# Mutating a minibinder against a fungal BTB domain-containing protein

The starting design is an 86-residue helical minibinder, and its target is a BTB domain-containing protein from leotiomyceta.

Target sequence: MDNENDQQKQEKREKKLNELLTSSIVDIYVGSESEHWPLHERLLCHHSPFFAKVFYAEDKDPSKKSRGQKSYGLPDEDEYTFELLVGWLYSKAIKPPRQEKDLGPLLDLYLLSQTLEMQKLGEDVVEIVRDFYHSTSTYPGLRRVQYIYAETDEDNEMREMMVASIARQLTTSDKIPAHWASALQRNGQLAVDIIRAIQQWNLEERSIPDFRDGSRVRGRDQAGFSAVEREGESQDTGATEDTNLGVESLNSDLDKSQIKDDDE

Starting design: DDDDDDDEEDELILELIKELIKAFAKWAKKSKLFPDVDLDDDVEVLKAMIKAAKNGNRVAIRMIHRAGLSVKDFLAGAELYLKKQQ

This is the structural model for those sequences.
Amino acid sequence: MDNENDQQKQEKREKKLNELLTSSIVDIYVGSESEHWPLHERLLCHHSPFFAKVFYAEDKDPSKKSRGQKSYGLPDEDEYTFELLVGWLYSKAIKPPRQEKDLGPLLDLYLLSQTLEMQKLGEDVVEIVRDFYHSTSTYPGLRRVQYIYAETDEDNEMREMMVASIARQLTTSDKIPAHWASALQRNGQLAVDIIRAIQQWNLEERSIPDFRDGSRVRGRDQAGFSAVEREGESQDTGATEDTNLGVESLNSDLDKSQIKDDDE
Amino acid sequence: DDDDDDDEEDELILELIKELIKAFAKWAKKSKLFPDVDLDDDVEVLKAMIKAAKNGNRVAIRMIHRAGLSVKDFLAGAELYLKKQQ
């Protein structure tokens, strides 16, 4: 993108924000304690077609013209997750995670963005999570993948990012950890999605080595037993997180999702 | 030998159920939505969580999913847990 395009986008954002911060306020009540958020209606509806459908449709109904200040309840949503959403709504920023445990709230935020149809928020969260795995040279844990699969449908961007990451992890090691093997046996869709990611890489000449190179196998006819001995030194062995993803990791994540509401 | 593997899987599920009981009890205490449940009684808490999950309570279901379990697997593990408490 050239600099004029970037400057024009910045000016549009500033003008749009001024136009969206009108006197029209909606009341959003979140969680079991009905935490109250008075939010600018036009800003919220600009980013959320879900809320636009709710609040703007009422404006077009003459029988509801004099209803007073609009409100909406999200009693099943987590207050902290909505706090993150409000922070993004006004600043377009999300605090980057420093540790893997910080991904739990981000996945919750992603799912909230899907419920509220906030496409840009969802895209921003996917990129932050992707950047975390990339910068730390780690892969999504089994529990994170299972959570996303349980809460999403096919053709989901977070699901696709995680599957592509797992496809690389499982194809760069010489065995499948027992926990992954059990999970793949119970989730055929996950197994199919991993194979599709591998097929796409092969068709598009991605960076995956061609393991059919017979010159390496022939030079080691007696050594055609294991590719790991040849690949171990040059391969990304960052799969160490998988050996640490046992029962302990699952228990730790449960504690975090329960405790984070108060420990801040 | 193969029975040992099943026992280990059962022990993993039971451990997850215990952690879910703790998580649900903490949330139930904050939410005030379960005033008639003795939150110090793990069996009562688990039964309340089962009912909540079956009724579509999104908080309970998300706790189950965060643990890496389907609701079906949670219900099966919860049944096993309750049998062992008898």

The binder sits on the target mainly through helix 3. Its Arg58, Arg62 and Arg66 form salt bridges with an acidic surface: Arg58 with the target's Glu151, Arg62 with Glu77 and Glu151, and Arg66 with Asp108. Binder Arg58 and Val59 rest against the target's loop residue Asp76, while His65 lies along the target helix bearing Tyr147, Ala150 and Glu151. From helix 1, binder Glu9 pairs with the target's Arg186.

All structures and binding effects here are computed estimates that no experiment has tested. Mutations are always in the binder, and each variant is built on the running best and compared with it.

## K26S + R58K + H65R

Lys26 in helix 1 has no lasting contact. Arg58 meets the target's Asp76 and Glu151, and His65 lies against Tyr147 and Ala150 while hydrogen bonding to Glu151.

Predicted affinity is far lower, and the binder cannot be placed reliably. A long, flexible arginine may fit poorly where the compact histidine ring sat, though the mutations are not separated.

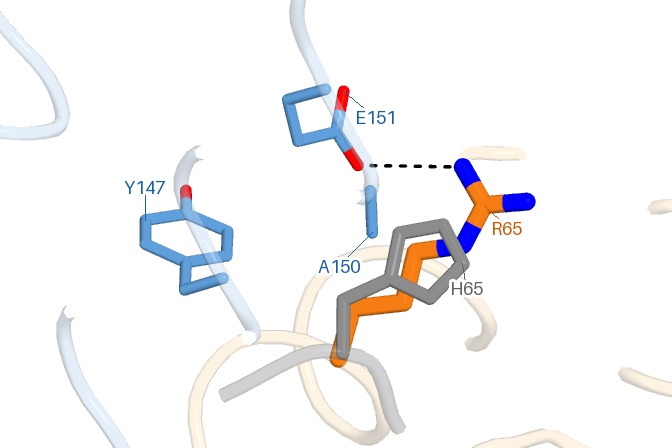
H65R beside target Tyr147, Ala150 and Glu151, with the old side chain gray, the new one orange and target residues blue. Here and below, any dashes link polar atoms that lie close in one sampled model; the description keeps to bonds found in a majority of the models.

## E15D + R58N + A67P

Glu15 in helix 1 is free of the target, Arg58 pairs with target Glu151, and Ala67, ending helix 3, grazes target Arg143 and Leu250.

The modelled interaction gets much weaker, leaving no dependable pose. Asparagine cannot form a salt bridge and proline may distort the helix end, so either could contribute.

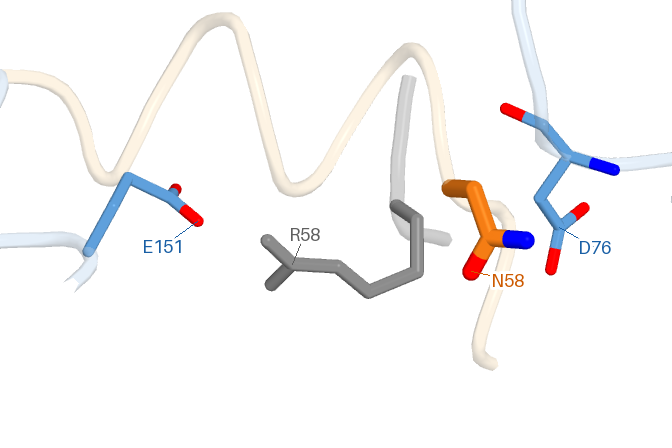
R58N, laid onto the earlier pose, near target Asp76 and Glu151.

## S31N + R66Y

Ser31 in helix 1 brushes the target's Ser32. Arg66 pairs with target Asp108 and leans on Tyr147.

This variant is far less likely to bind, by the model, and its placement is uncertain. Tyrosine offers Asp108 no positive charge, a plausible cause, although Asn31 may share the blame.

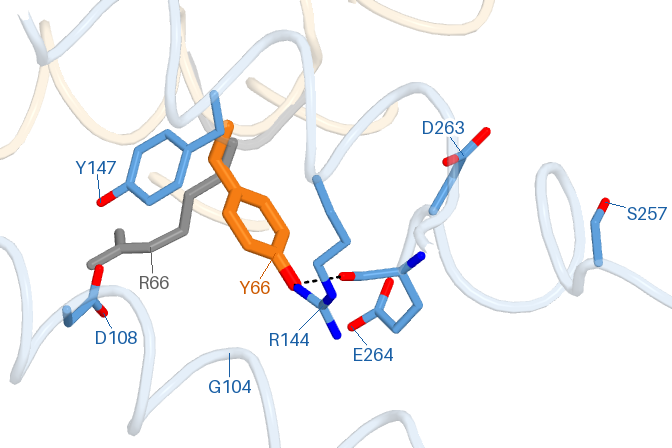
R66Y with nearby target residues, including Asp108, Arg144 and Tyr147.

## E9A + E15G

Both mutations remove acids from helix 1, where Glu9 pairs with target Arg186 and Glu15 has no regular partner.

Predicted affinity is about the same, and the starting design stays the running best. The binder repositions, with neither new residue engaging the target. The Arg186 salt bridge appears dispensable.

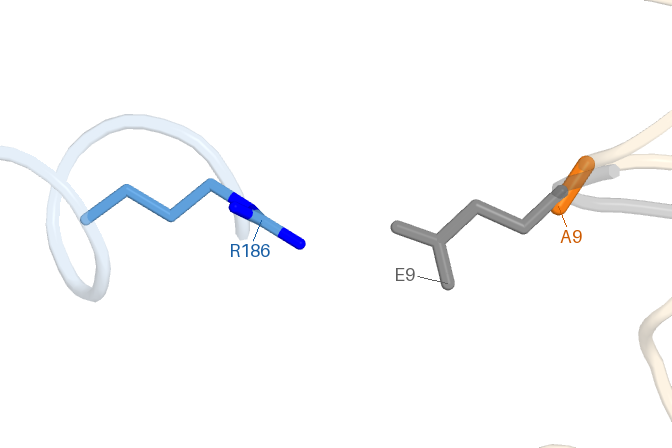
E9A near target Arg186.

## K30Y + R62E + R66E

Lys30 in helix 1 skims the target's Glu33. Arg62 pairs with target Glu77 and Glu151, and Arg66 with Asp108.

The modelled interaction becomes far weaker, with no trustworthy arrangement of the complex. Glutamates now stand where arginines faced target acids, so repulsion is a likely explanation.

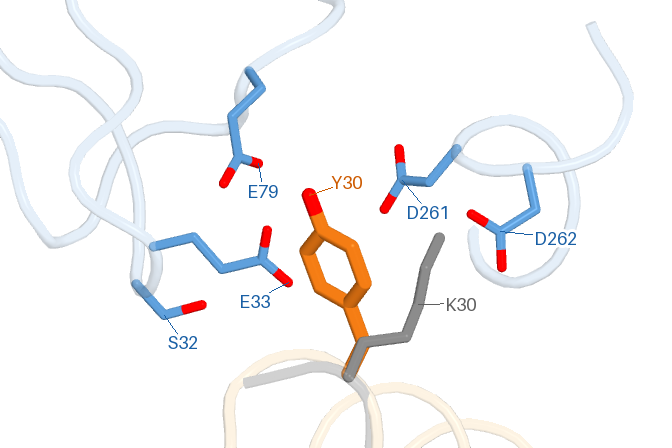
K30Y, laid onto the earlier pose, near target Ser32, Glu33 and Glu79.

## V59P + M63L

In helix 3, Val59 rests against target Asp76, and Met63 only just reaches target Leu254.

Predicted affinity hardly moves, so neither mutation is kept. In a shifted pose, Pro59 still meets Asp76, Leu63 makes no lasting contact, and binder Arg62 gains a hydrogen bond to the Asp76 backbone. Proline is probably tolerated because position 59 lies near the start of the helix.

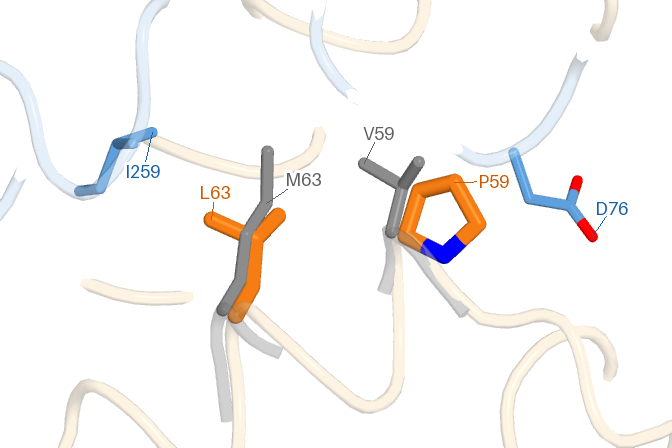
V59P and M63L with target Asp76 and Ile259.

## S31Q + G68S

Ser31 lightly touches target Ser32. Gly68, in the loop after helix 3, grazes target Arg143 and Gln146.

By the model, binding is much less likely, and no reliable pose emerges. Such light contacts do not explain the loss. The turn may need glycine's backbone freedom, or position 31 may not accept a larger residue.

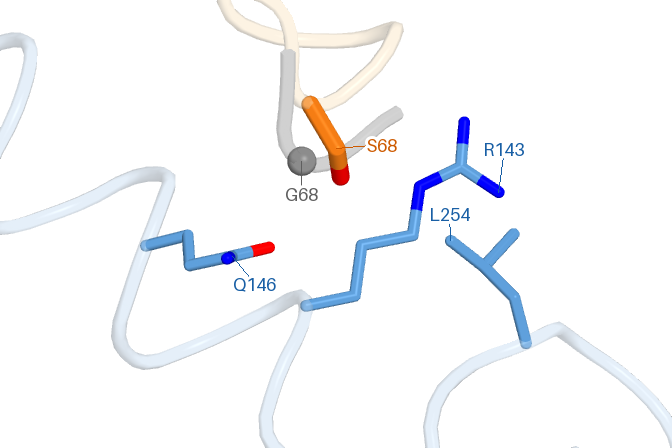
G68S near target Arg143, Gln146 and Leu254.

## R58K + A67F

Arg58 contacts the target's Asp76 and Glu151, while Ala67 brushes Arg143 and Leu250.

The modelled interaction is essentially unchanged, and the starting design remains the running best. As the binder resettles, Lys58 stays against Asp76 without the Glu151 salt bridge, and Phe67 lies against target Val247. Lysine is thus tolerable at 58 in this pairing, which points suspicion for the earlier K26S + R58K + H65R result toward its other mutations.

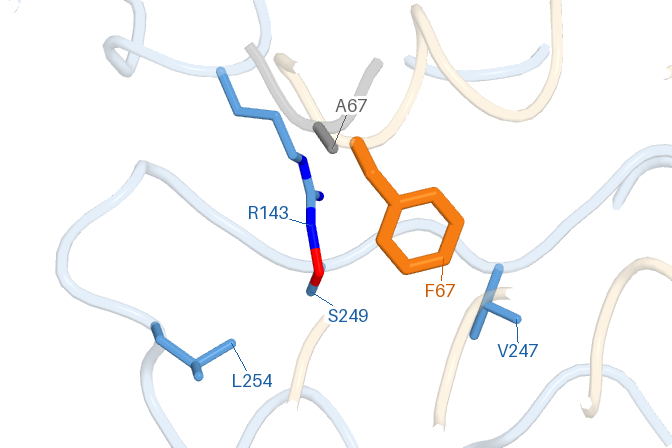
A67F among target Arg143, Val247, Ser249 and Leu254.

## L12Y + A67V

Leu12 in helix 1 has no persistent contact, and Ala67 sits at the fringe of target Arg143 and Leu250.

Predicted affinity is higher, making this the running best. Tyr12 and Val67 each touch Arg143 lightly, the binder shifts, and its Arg62 gains a hydrogen bond to the target's Asp76 backbone. The gain may come from better overall seating, and neither mutation can be credited alone.

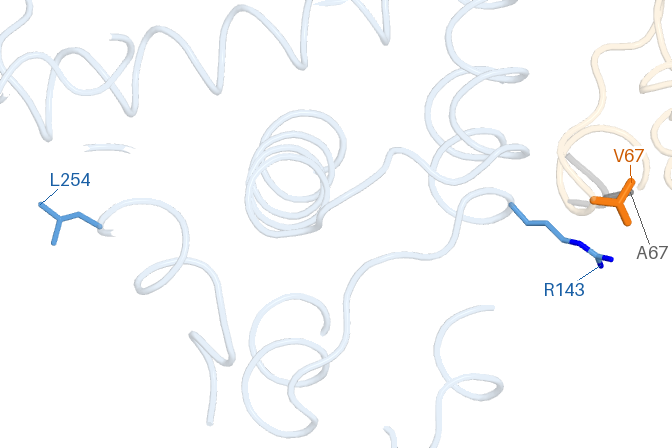
A67V near target Arg143 and Leu254.

## R66K + G68P

Arg66 bridges to target Asp108 and lies against Tyr147. Gly68 skims target Arg143 and Gln146.

Predicted affinity drops sharply, and the model finds no convincing placement. Lysine preserves the charge, whereas proline severely restricts the backbone. Together with the G68S variant, this suggests that the loop depends on glycine.

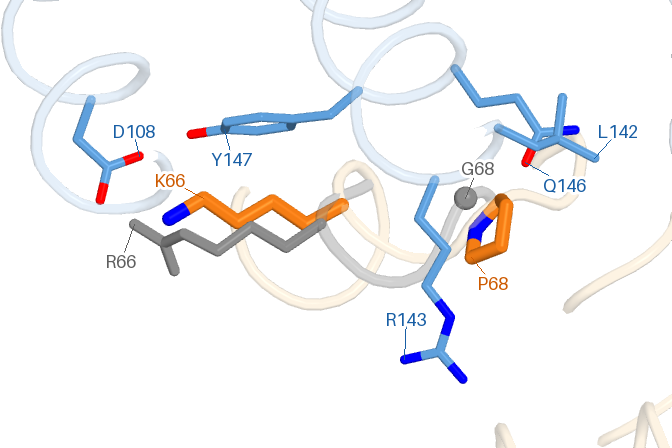
R66K and G68P, laid onto the earlier pose, near target Asp108, Arg143, Gln146 and Tyr147.

## E19D + S31P + R62Y

In the running best, Glu19 of helix 1 forms a salt bridge with target Arg143. Ser31 brushes target Ser32, and Arg62 engages Glu77 and the Asp76 backbone.

The modelled interaction is much weaker and the pose unresolved. Each mutation has a plausible cost: aspartate shortens the reach to Arg143, proline can disrupt helix 1, and tyrosine removes the charge facing Glu77.

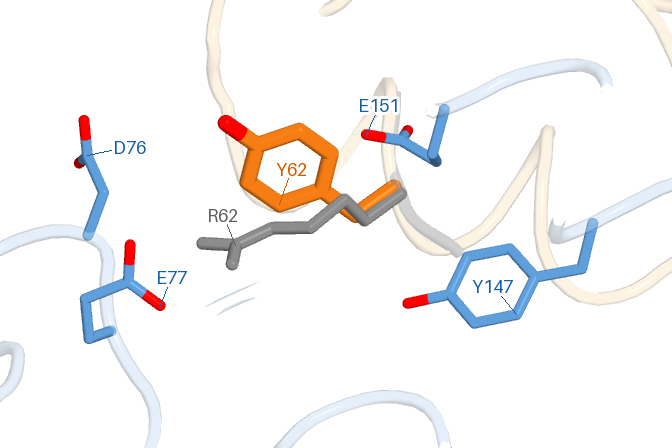
R62Y, laid onto the earlier pose, near target Asp76, Glu77, Tyr147 and Glu151.

## L16Q + K47R + R66K

Leu16 in helix 1 grazes target Arg143, and Lys47 in helix 2 has no regular target partner. Arg66 contacts the target's Asp108 and Tyr147.

This variant is more likely to bind, by the model, and becomes the running best. Lys66 keeps both of the arginine's contacts, Gln16 still grazes Arg143, and Arg47 stays clear, so the contacts do not explain the gain. Lysine's acceptance here makes Pro68 the likelier problem in R66K + G68P.

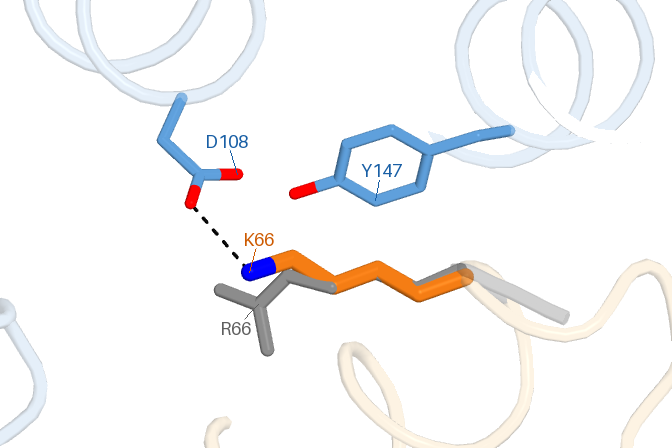
R66K with target Asp108 and Tyr147.

## Y12F + R58Q + H65S

Tyr12 lightly touches target Arg143, and Arg58 meets Asp76 and Glu151. His65 lies against target Tyr147 and Ala150 and hydrogen bonds to Glu151.

Predicted affinity is much lower, with no well-defined pose. Glutamine removes the charge at 58 and serine leaves little to cover the target helix, either of which could outweigh the lost tyrosine hydroxyl.

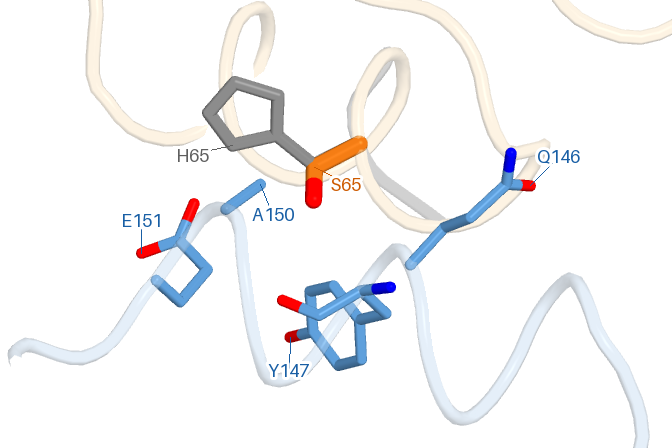
H65S, laid onto the earlier pose, near target Gln146, Tyr147, Ala150 and Glu151.

## E8M + E9L + E44Q

Glu8 and Glu9 in helix 1 and Glu44 in helix 2 all lack lasting target contacts in the running best.

The modelled interaction is about as strong as before, and the mutations are not kept. The new residues also stay clear of the target, though a hydrogen bond from the binder's Val67 backbone to target Arg143 is lost. These acids seem to contribute little.

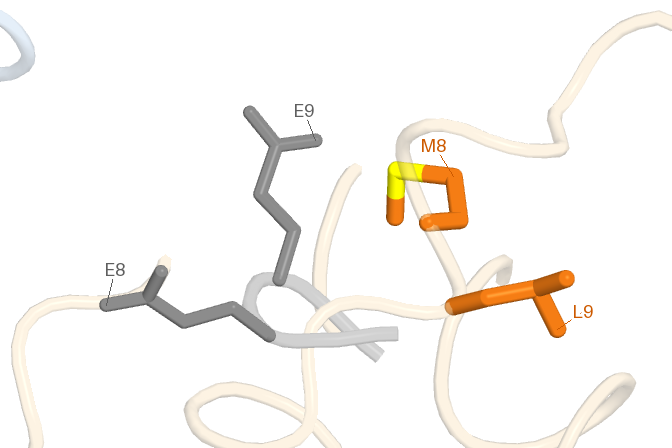
E9L and E8M, with the old binder laid onto the new pose and no target residue close enough to draw.

## The final design and what the target wants

The best design overall carries L12Y + L16Q + K47R + R66K + A67V. Its predicted affinity is higher than the starting design's, and its interface is modelled with confidence.

Final design: DDDDDDDEEDEYILEQIKELIKAFAKWAKKSKLFPDVDLDDDVEVLRAMIKAAKNGNRVAIRMIHKVGLSVKDFLAGAELYLKKQQ

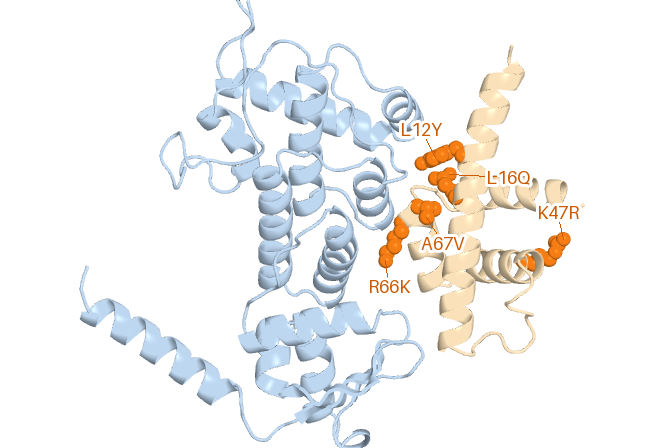
The whole final complex, with the target pale blue, the binder pale orange and side chains that differ from the start as orange spheres.

The predictions favor a positively charged helix 3 facing the target's acids. Binder Arg58 meets Asp76 and Glu151, with lysine tolerated in one variant. Arg62 engages Glu77 and the Asp76 backbone, and either lysine or arginine at 66 pairs with Asp108 while lying against Tyr147. His65 supplies a compact ring against Tyr147 and Ala150 and a hydrogen bond to Glu151. Position 59 needs only a modest nonpolar side chain against Asp76.

Around this core, binder Glu19 and the Val67 backbone engage target Arg143, and binder Lys30 pairs with target Glu79. Binder positions 8, 9 and 44 appear permissive.

The predictions argue against neutral or acidic residues at 58, 62 and 66, against proline at 67, and against replacing His65, Gly68 or Ser31. Every variant with such a change fared far worse in the model, but each carried several mutations, so the individual costs remain inferences.